Substitutions in a minibinder against a Sorangium cellulosum outer membrane protein

The target is an outer membrane protein beta-barrel domain-containing protein from Sorangium cellulosum.

Target sequence: MNHQAEANARRMALSVGLSGYFVPARFAVEDGVSLDLGAVARLRVSDTNRFEMGVELRGLFAPDADQFAIGVPLRLVMAVGSHVEMSVGITPGYHRIFFESPYFEGVGALGARFAWGIQFPIGSHLFVGFSPASFLVLGSNDVDTLVAYEPGLWVGTGLL

Starting binder sequence: SKRDEIVEKLLKKLSKLAKQGKEELVDEALDIADEIVEILGPDSKDSKSAYAYVFIRMGVPRRQ

The predicted pose of the binder on its target:
Amino acid sequence: MNHQAEANARRMALSVGLSGYFVPARFAVEDGVSLDLGAVARLRVSDTNRFEMGVELRGLFAPDADQFAIGVPLRLVMAVGSHVEMSVGITPGYHRIFFESPYFEGVGALGARFAWGIQFPIGSHLFVGFSPASFLVLGSNDVDTLVAYEPGLWVGTGLL
Amino acid sequence: SKRDEIVEKLLKKLSKLAKQGKEELVDEALDIADEIVEILGPDSKDSKSAYAYVFIRMGVPRRQ
């Protein structure tokens, strides 16, 4: 039985990952790192394709500000072979930004993360993956548009 | 101390300006952030946060 077929047969997945948070140097905003937790339903589209949707929680840590995020990952996952999957998706979400100084009140922003991923199913349940191309766009009435490059990696398990 | 009072005044003023989010106020906000950095040094938490706060709430800094 090929590992991709087993992954496509699972109904849910849980994941934990780490992402970079790299902001263009022309901005006075520091780079950081993110811890990402995900829980998704897997909706089979075909023998080789599925749609995933669910919830993602992120803790983003940088020297000048931290963030907490909650989002809704929406992604299409496609087989490349029996051991490799590729994905493309968008995660709309809400970010709360916190500053170290007590004089700077926290601010909320809406965001979307656009991500391409490569995933390697391992057996019937486990997977590892990474994203070389992931970009975050944030903004709101109280926050000017911010764009960040967010490469990442994750491990997880399919369930059910 | 007098130094702490001056910095507190600058931080509060910066917070008020940045919350308005008006592009015409960016130069004034950056001037205040520069004063905070001059007093506290570039490695202070308040100094690092000051520029980030201006960028996040008001957009791209026009001066540096």

None of these binders has been made or assayed, so every structure and outcome is a prediction.

Round 1 makes L11I + S49D in the starting design, the first parent, and the pair is predicted to be severely damaging. In the parent, binder Leu11 in helix 1 rests against target Tyr103 and Phe104, while binder Ser49 in helix 3 touches that same Phe104 and hydrogen bonds to the backbone of target Asp64. The variant cannot be placed reliably on the target. Aspartate may be repelled by Asp64, and beta-branched isoleucine may fit the rings poorly, but the two effects cannot be separated.

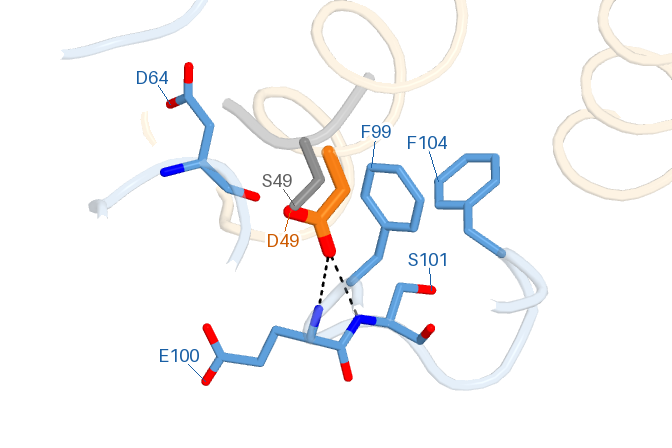
S49D, with the old side chain in gray, the new one in orange, and target residues including Asp64 and Phe104 in blue. Here and below, any dashes link polar atoms that lie close in one sampled model; the description keeps to bonds found in a majority of the models.

Round 2, S15T + S49R, scores below the parent. Binder Ser15 in helix 1 hydrogen bonds to the backbone of target Tyr103 and lies against target Phe104, so both replaced serines approach the target's main chain closely. Larger side chains may not fit there, although the variant's binding position is too uncertain to show this. The parent stays.

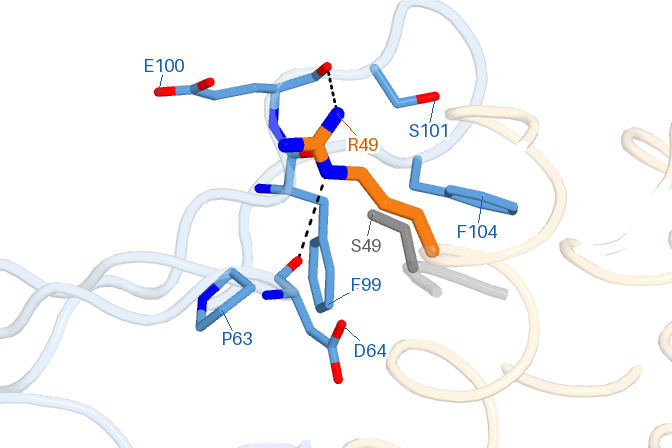
S49R near target Pro63, Asp64, Glu100 and Phe104.

In round 3, Q20E + G59K is predicted to be tolerated, without benefit. Binder position 20 in helix 1 has no lasting target contact with either side chain, and loop position 59 only grazes target Asp144 before and after. Elsewhere, binder Arg62 gains contact with target Phe27 and a salt bridge to Asp144, while binder Glu8 and Ser49 lose their hydrogen bonds to target Tyr103 and Asp64, respectively. These shifts may cancel, and neither substitution is kept.

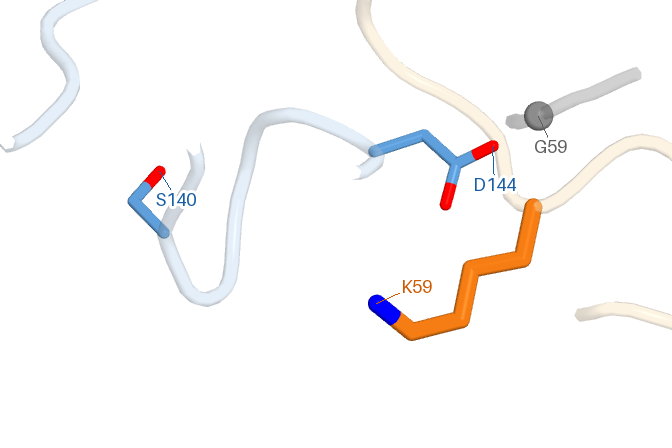
G59K with target Ser140 and Asp144.

Round 4 introduces A52D, which is expected to hurt. Binder Ala52 in helix 3 sits directly against target Asp64. The variant has no dependable bound structure, but a reasonable inference is that replacing a methyl group with a larger, acidic side chain brings crowding and charge repulsion. Alanine stays.

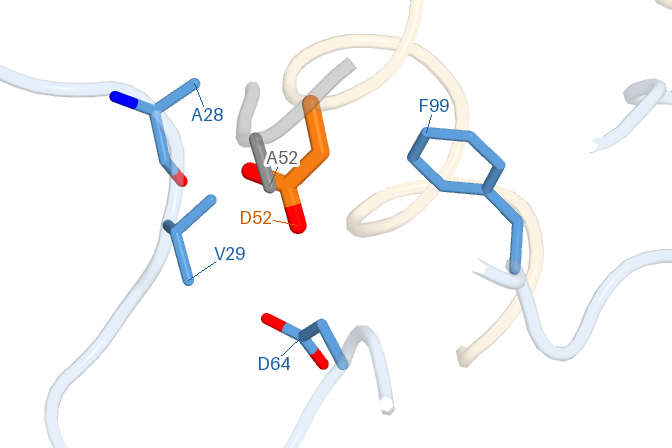
A52D among target Ala28, Val29, Asp64 and Phe99.

Round 5 introduces K48L, which is predicted to strengthen binding. Binder Lys48 in helix 3 only brushes target Pro63 and Asp64, whereas leucine settles against target Glu30 and Asp64. The neighboring binder Ser49 also gains a hydrogen bond to the backbone of target Glu100. Lysine might seem the natural partner for this acidic patch, but it forms no salt bridge here. Leucine probably offers a better fit to the carbon portions of those residues. This variant becomes the parent.

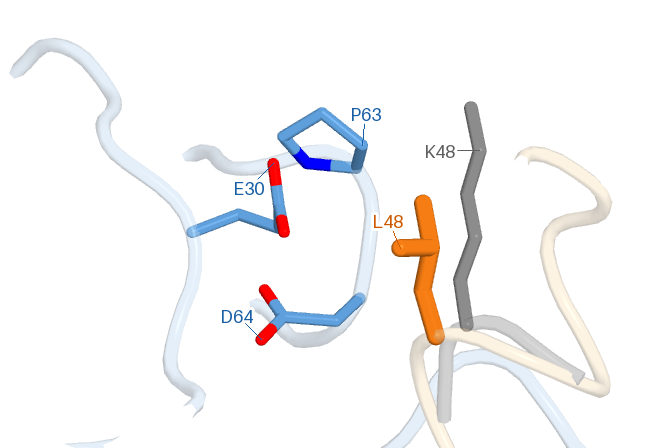
K48L with target Glu30, Pro63 and Asp64.

Round 6, Y51W + R62K, scores above the parent. Binder position 51 in helix 3 makes only glancing contact with target Ala28, as either tyrosine or tryptophan. At binder loop position 62, arginine's salt bridge to target Glu30 gives way to lysine lying against Ala28, and binder Lys45 loses its packing against target Glu100. These contacts do not readily explain the gain, and neither substitution can be credited alone. Both are carried forward.

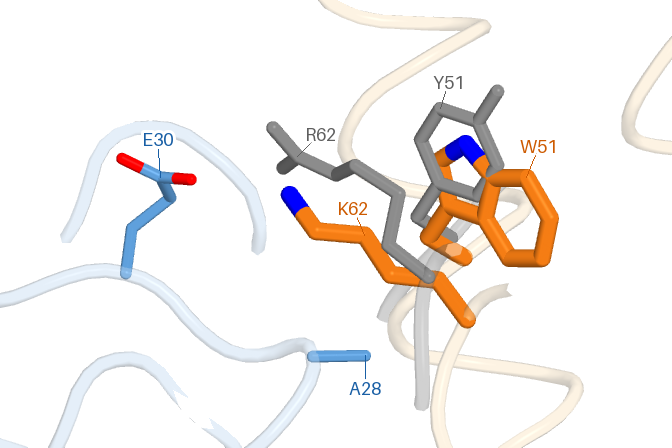
Y51W + R62K with target Ala28 and Glu30.

In round 7, L14F + Y53D is predicted to weaken binding greatly. Binder Leu14 in helix 1 and Tyr53 in helix 3 converge on target Phe104, and the tyrosine also meets target Phe99. No trustworthy placement emerges for the variant. Aspartate would put a charge against two nonpolar rings, and phenylalanine at position 14 could crowd the same site, so either may contribute. The pair is dropped.

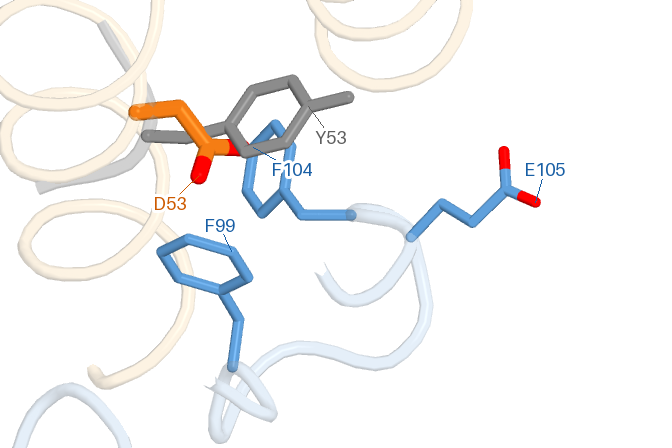
Y53D, with the variant overlaid on the earlier design's pose, near target Phe99, Phe104 and Glu105.

Round 8, K45A, scores about level with the parent. Binder Lys45 in helix 3 skims target Pro63 and Glu100, and alanine is similarly marginal beside target Glu100 and Ser101. Binder Phe55 loses its contact with target Ala28 at no evident cost. The long, charged side chain appears to contribute little in this parent, which is retained.

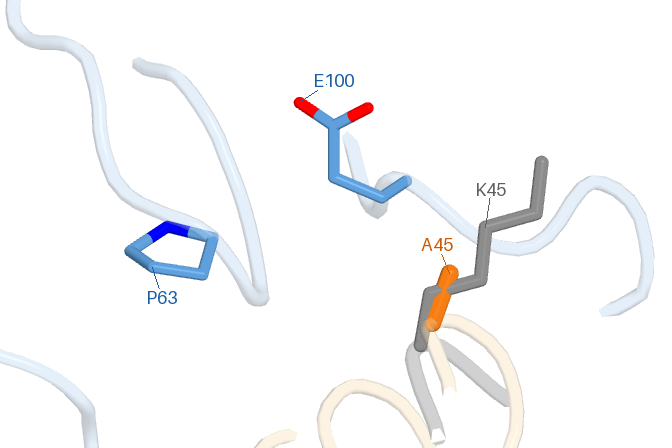
K45A with target Pro63 and Glu100.

Round 9 makes Y53K + R57L, and the variant scores far below the parent. Lysine removes the binder ring that meets target Phe99 and Phe104. Binder Arg57, also in helix 3, touches target Val107 in the starting design and lies near target Asp142, whose charge leucine cannot complement. The new contacts are unknown because the modelled complex is unreliable. Both charged replacements of Tyr53 accompany large losses, suggesting a need for nonpolar surface there, though neither is tested alone. The parent stands.

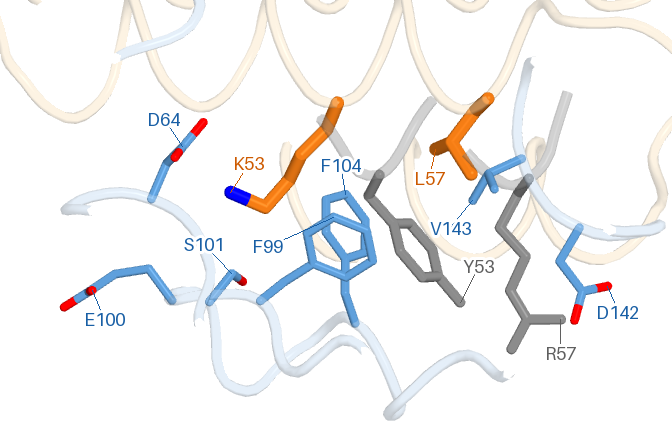
Y53K + R57L with target residues including Phe99, Phe104, Asp142 and Val143.

In round 10, V7A is predicted to be advantageous. Binder position 7 in helix 1 makes no persistent contact with the target as either residue. The changes appear in helix 3, where binder Lys45 regains packing against target Glu100 and binder Asp46 now nestles against target Ser101. Alanine favors helices more than valine does and might alter how the binder's helices settle together, but the contacts do not establish a cause. V7A joins the parent.

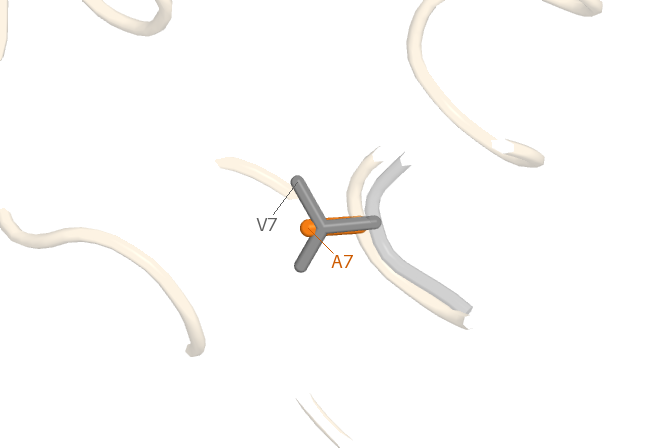
V7A, with no target residue close enough to be drawn.

Round 11, L14Y + F55Y, is expected to hurt badly. Binder Phe55 in helix 3 occupies a nonpolar patch formed by target Phe27, Ala28, Val29 and Leu146. Tyrosine there loses Val29 but adds a hydrogen bond to the backbone of target Thr145, while binder Tyr14 keeps leucine's contact with target Phe104. Burying a hydroxyl at either site, or adding bulk at position 14, may cost more than the new bond returns. Neither substitution is kept.

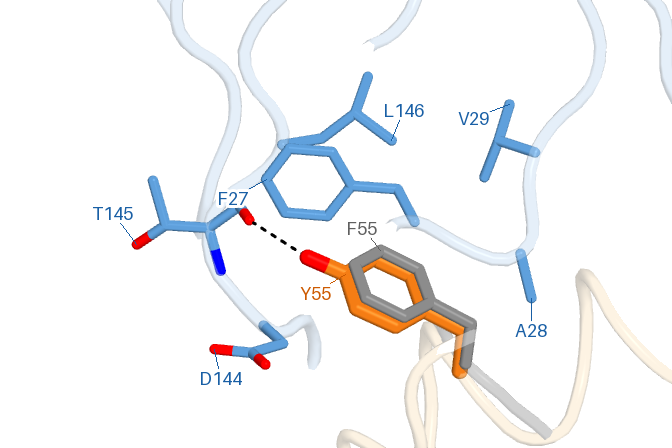
F55Y with target residues including Phe27, Val29, Thr145 and Leu146.

In round 12, K19R + F55L is predicted to be strongly damaging. Binder Lys19 in helix 1 forms a salt bridge with target Glu105, which arginine scarcely contacts. Binder Leu55 retains target Phe27 and Val29 but gives up Ala28 and Leu146. Binder Leu48 and Lys62 also lose their respective contacts with target Glu30 and Ala28, and binder Ser49 loses its hydrogen bond to target Asp64. Leucine may underfill the patch and loosen the surrounding interface, though K19R could share the blame. The parent is unchanged.

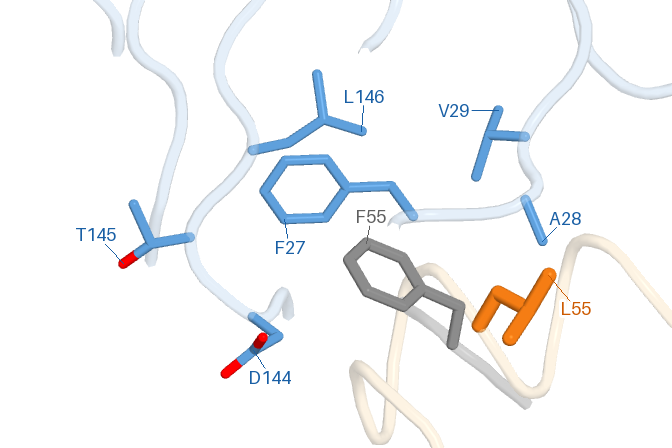
F55L with target residues including Phe27, Ala28, Val29 and Leu146.

Round 13 introduces I56F, which is predicted to be tolerated. Binder Ile56 in helix 3 contacts target Ile97, Phe99 and Val143 and shares a main-chain hydrogen bond with target Asp144. Phenylalanine keeps Ile97 and Phe99, trading Val143 and that bond for target Val29, Ser140 and Leu146, while binder Phe55 gains contact with Asp144. This largely hydrophobic site seems to accept either shape. With no net gain, isoleucine stays.

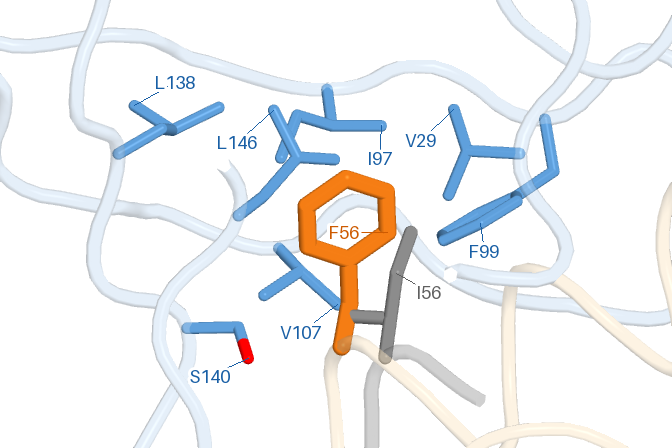
I56F with target residues including Val29, Ile97, Phe99 and Leu146.

Round 14, E8K, is expected neither to help nor to hurt. Binder Glu8 in helix 1 lies along target Tyr103 and hydrogen bonds to it, whereas lysine preserves only the packing. Since the charge can be reversed, the carbon chain against the ring may matter more than the polar tip. The parent keeps glutamate.

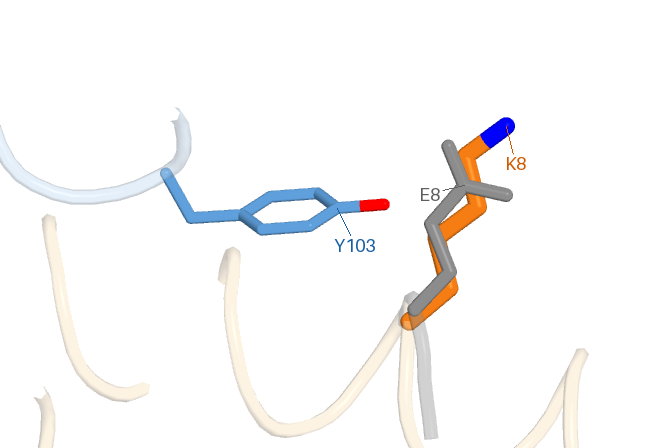
E8K beside target Tyr103.

Round 15 makes L11A, which is predicted to weaken binding sharply. Like leucine, binder Ala11 touches target Tyr103 and Phe104, but binder Ser15 loses its hydrogen bond to the Tyr103 backbone. A methyl group covers much less of two rings than leucine does, so lost hydrophobic burial is the likely cause, even though the partners are the same. Leucine stays.

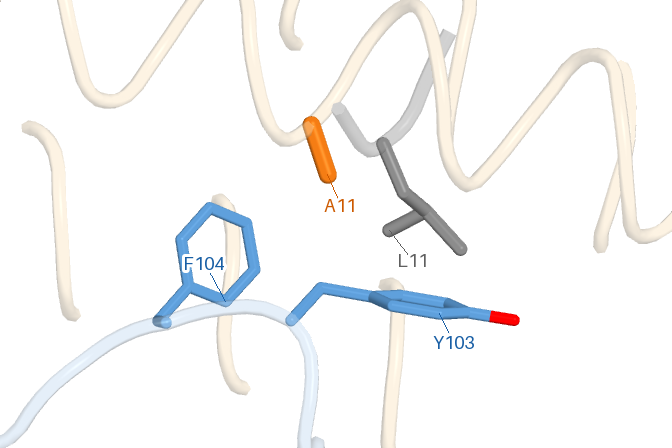
L11A with target Tyr103 and Phe104.

Round 16, S15E, scores about the same as the parent and is not adopted. Binder Glu15 still touches target Phe104, but lacks serine's hydrogen bond to target Tyr103 and brings negative charge near target Glu105. The salt bridge from binder Lys19 to Glu105 also disappears. These polar contacts seem dispensable, perhaps because water can replace them. That supports reading the loss in round 15 as one of packing rather than hydrogen bonding.

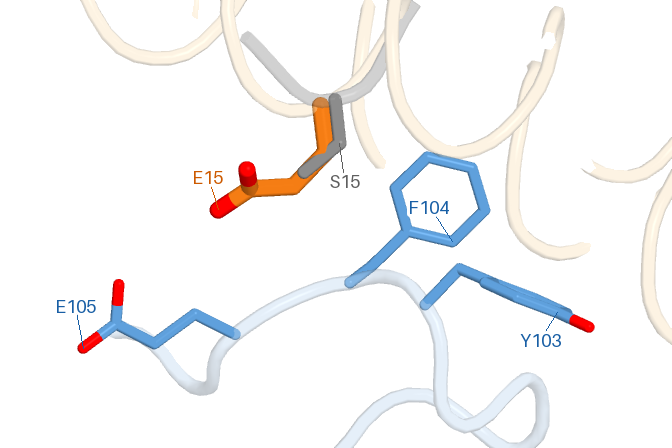
S15E with target Tyr103, Phe104 and Glu105.

The best design overall is the parent established in round 10, carrying V7A + K48L + Y51W + R62K. It scores far above the starting design, and its interface is predicted with confidence.

Final binder sequence: SKRDEIAEKLLKKLSKLAKQGKEELVDEALDIADEIVEILGPDSKDSLSAWAYVFIRMGVPKRQ

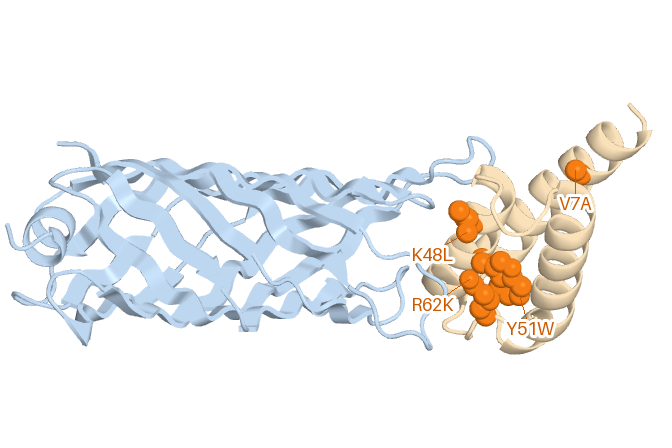
The whole final complex, with the target in pale blue, the binder in pale orange, and the side chains from V7A + K48L + Y51W + R62K as orange spheres.

Against this target, the predictions favor a binder that covers the aromatic and aliphatic residues of a site made mostly of loops. Binder Leu11, Leu14, Ala50 and Tyr53 gather around target Phe104, with Leu11 extending to target Tyr103 and Tyr53 to target Phe99. The case for a leucine-sized side chain at position 11 is direct, while the preferences for leucine at 14 and an aromatic ring at 53 rest on paired substitutions. So does the preference for phenylalanine at 55, against target Phe27, Ala28, Val29 and Leu146. Binder position 56 accepts either isoleucine or phenylalanine against target Ile97 and Phe99.

Around target Asp64, the predictions favor leucine at binder position 48, alanine at 52 and probably a small hydrogen-bonding serine at 49. They also favor binder Ala7 away from the interface, and Trp51 with Lys62 as a pair. Binder Arg57, which forms a salt bridge to target Asp142 in the final model, is prudent to keep, whereas binder positions 8, 15 and 45 tolerate changes of charge. The changes to avoid are shrinking Leu11 and placing an acid at 52, along with, less certainly, charge at 49 or 53, aromatic bulk at 14, and tyrosine or leucine at 55.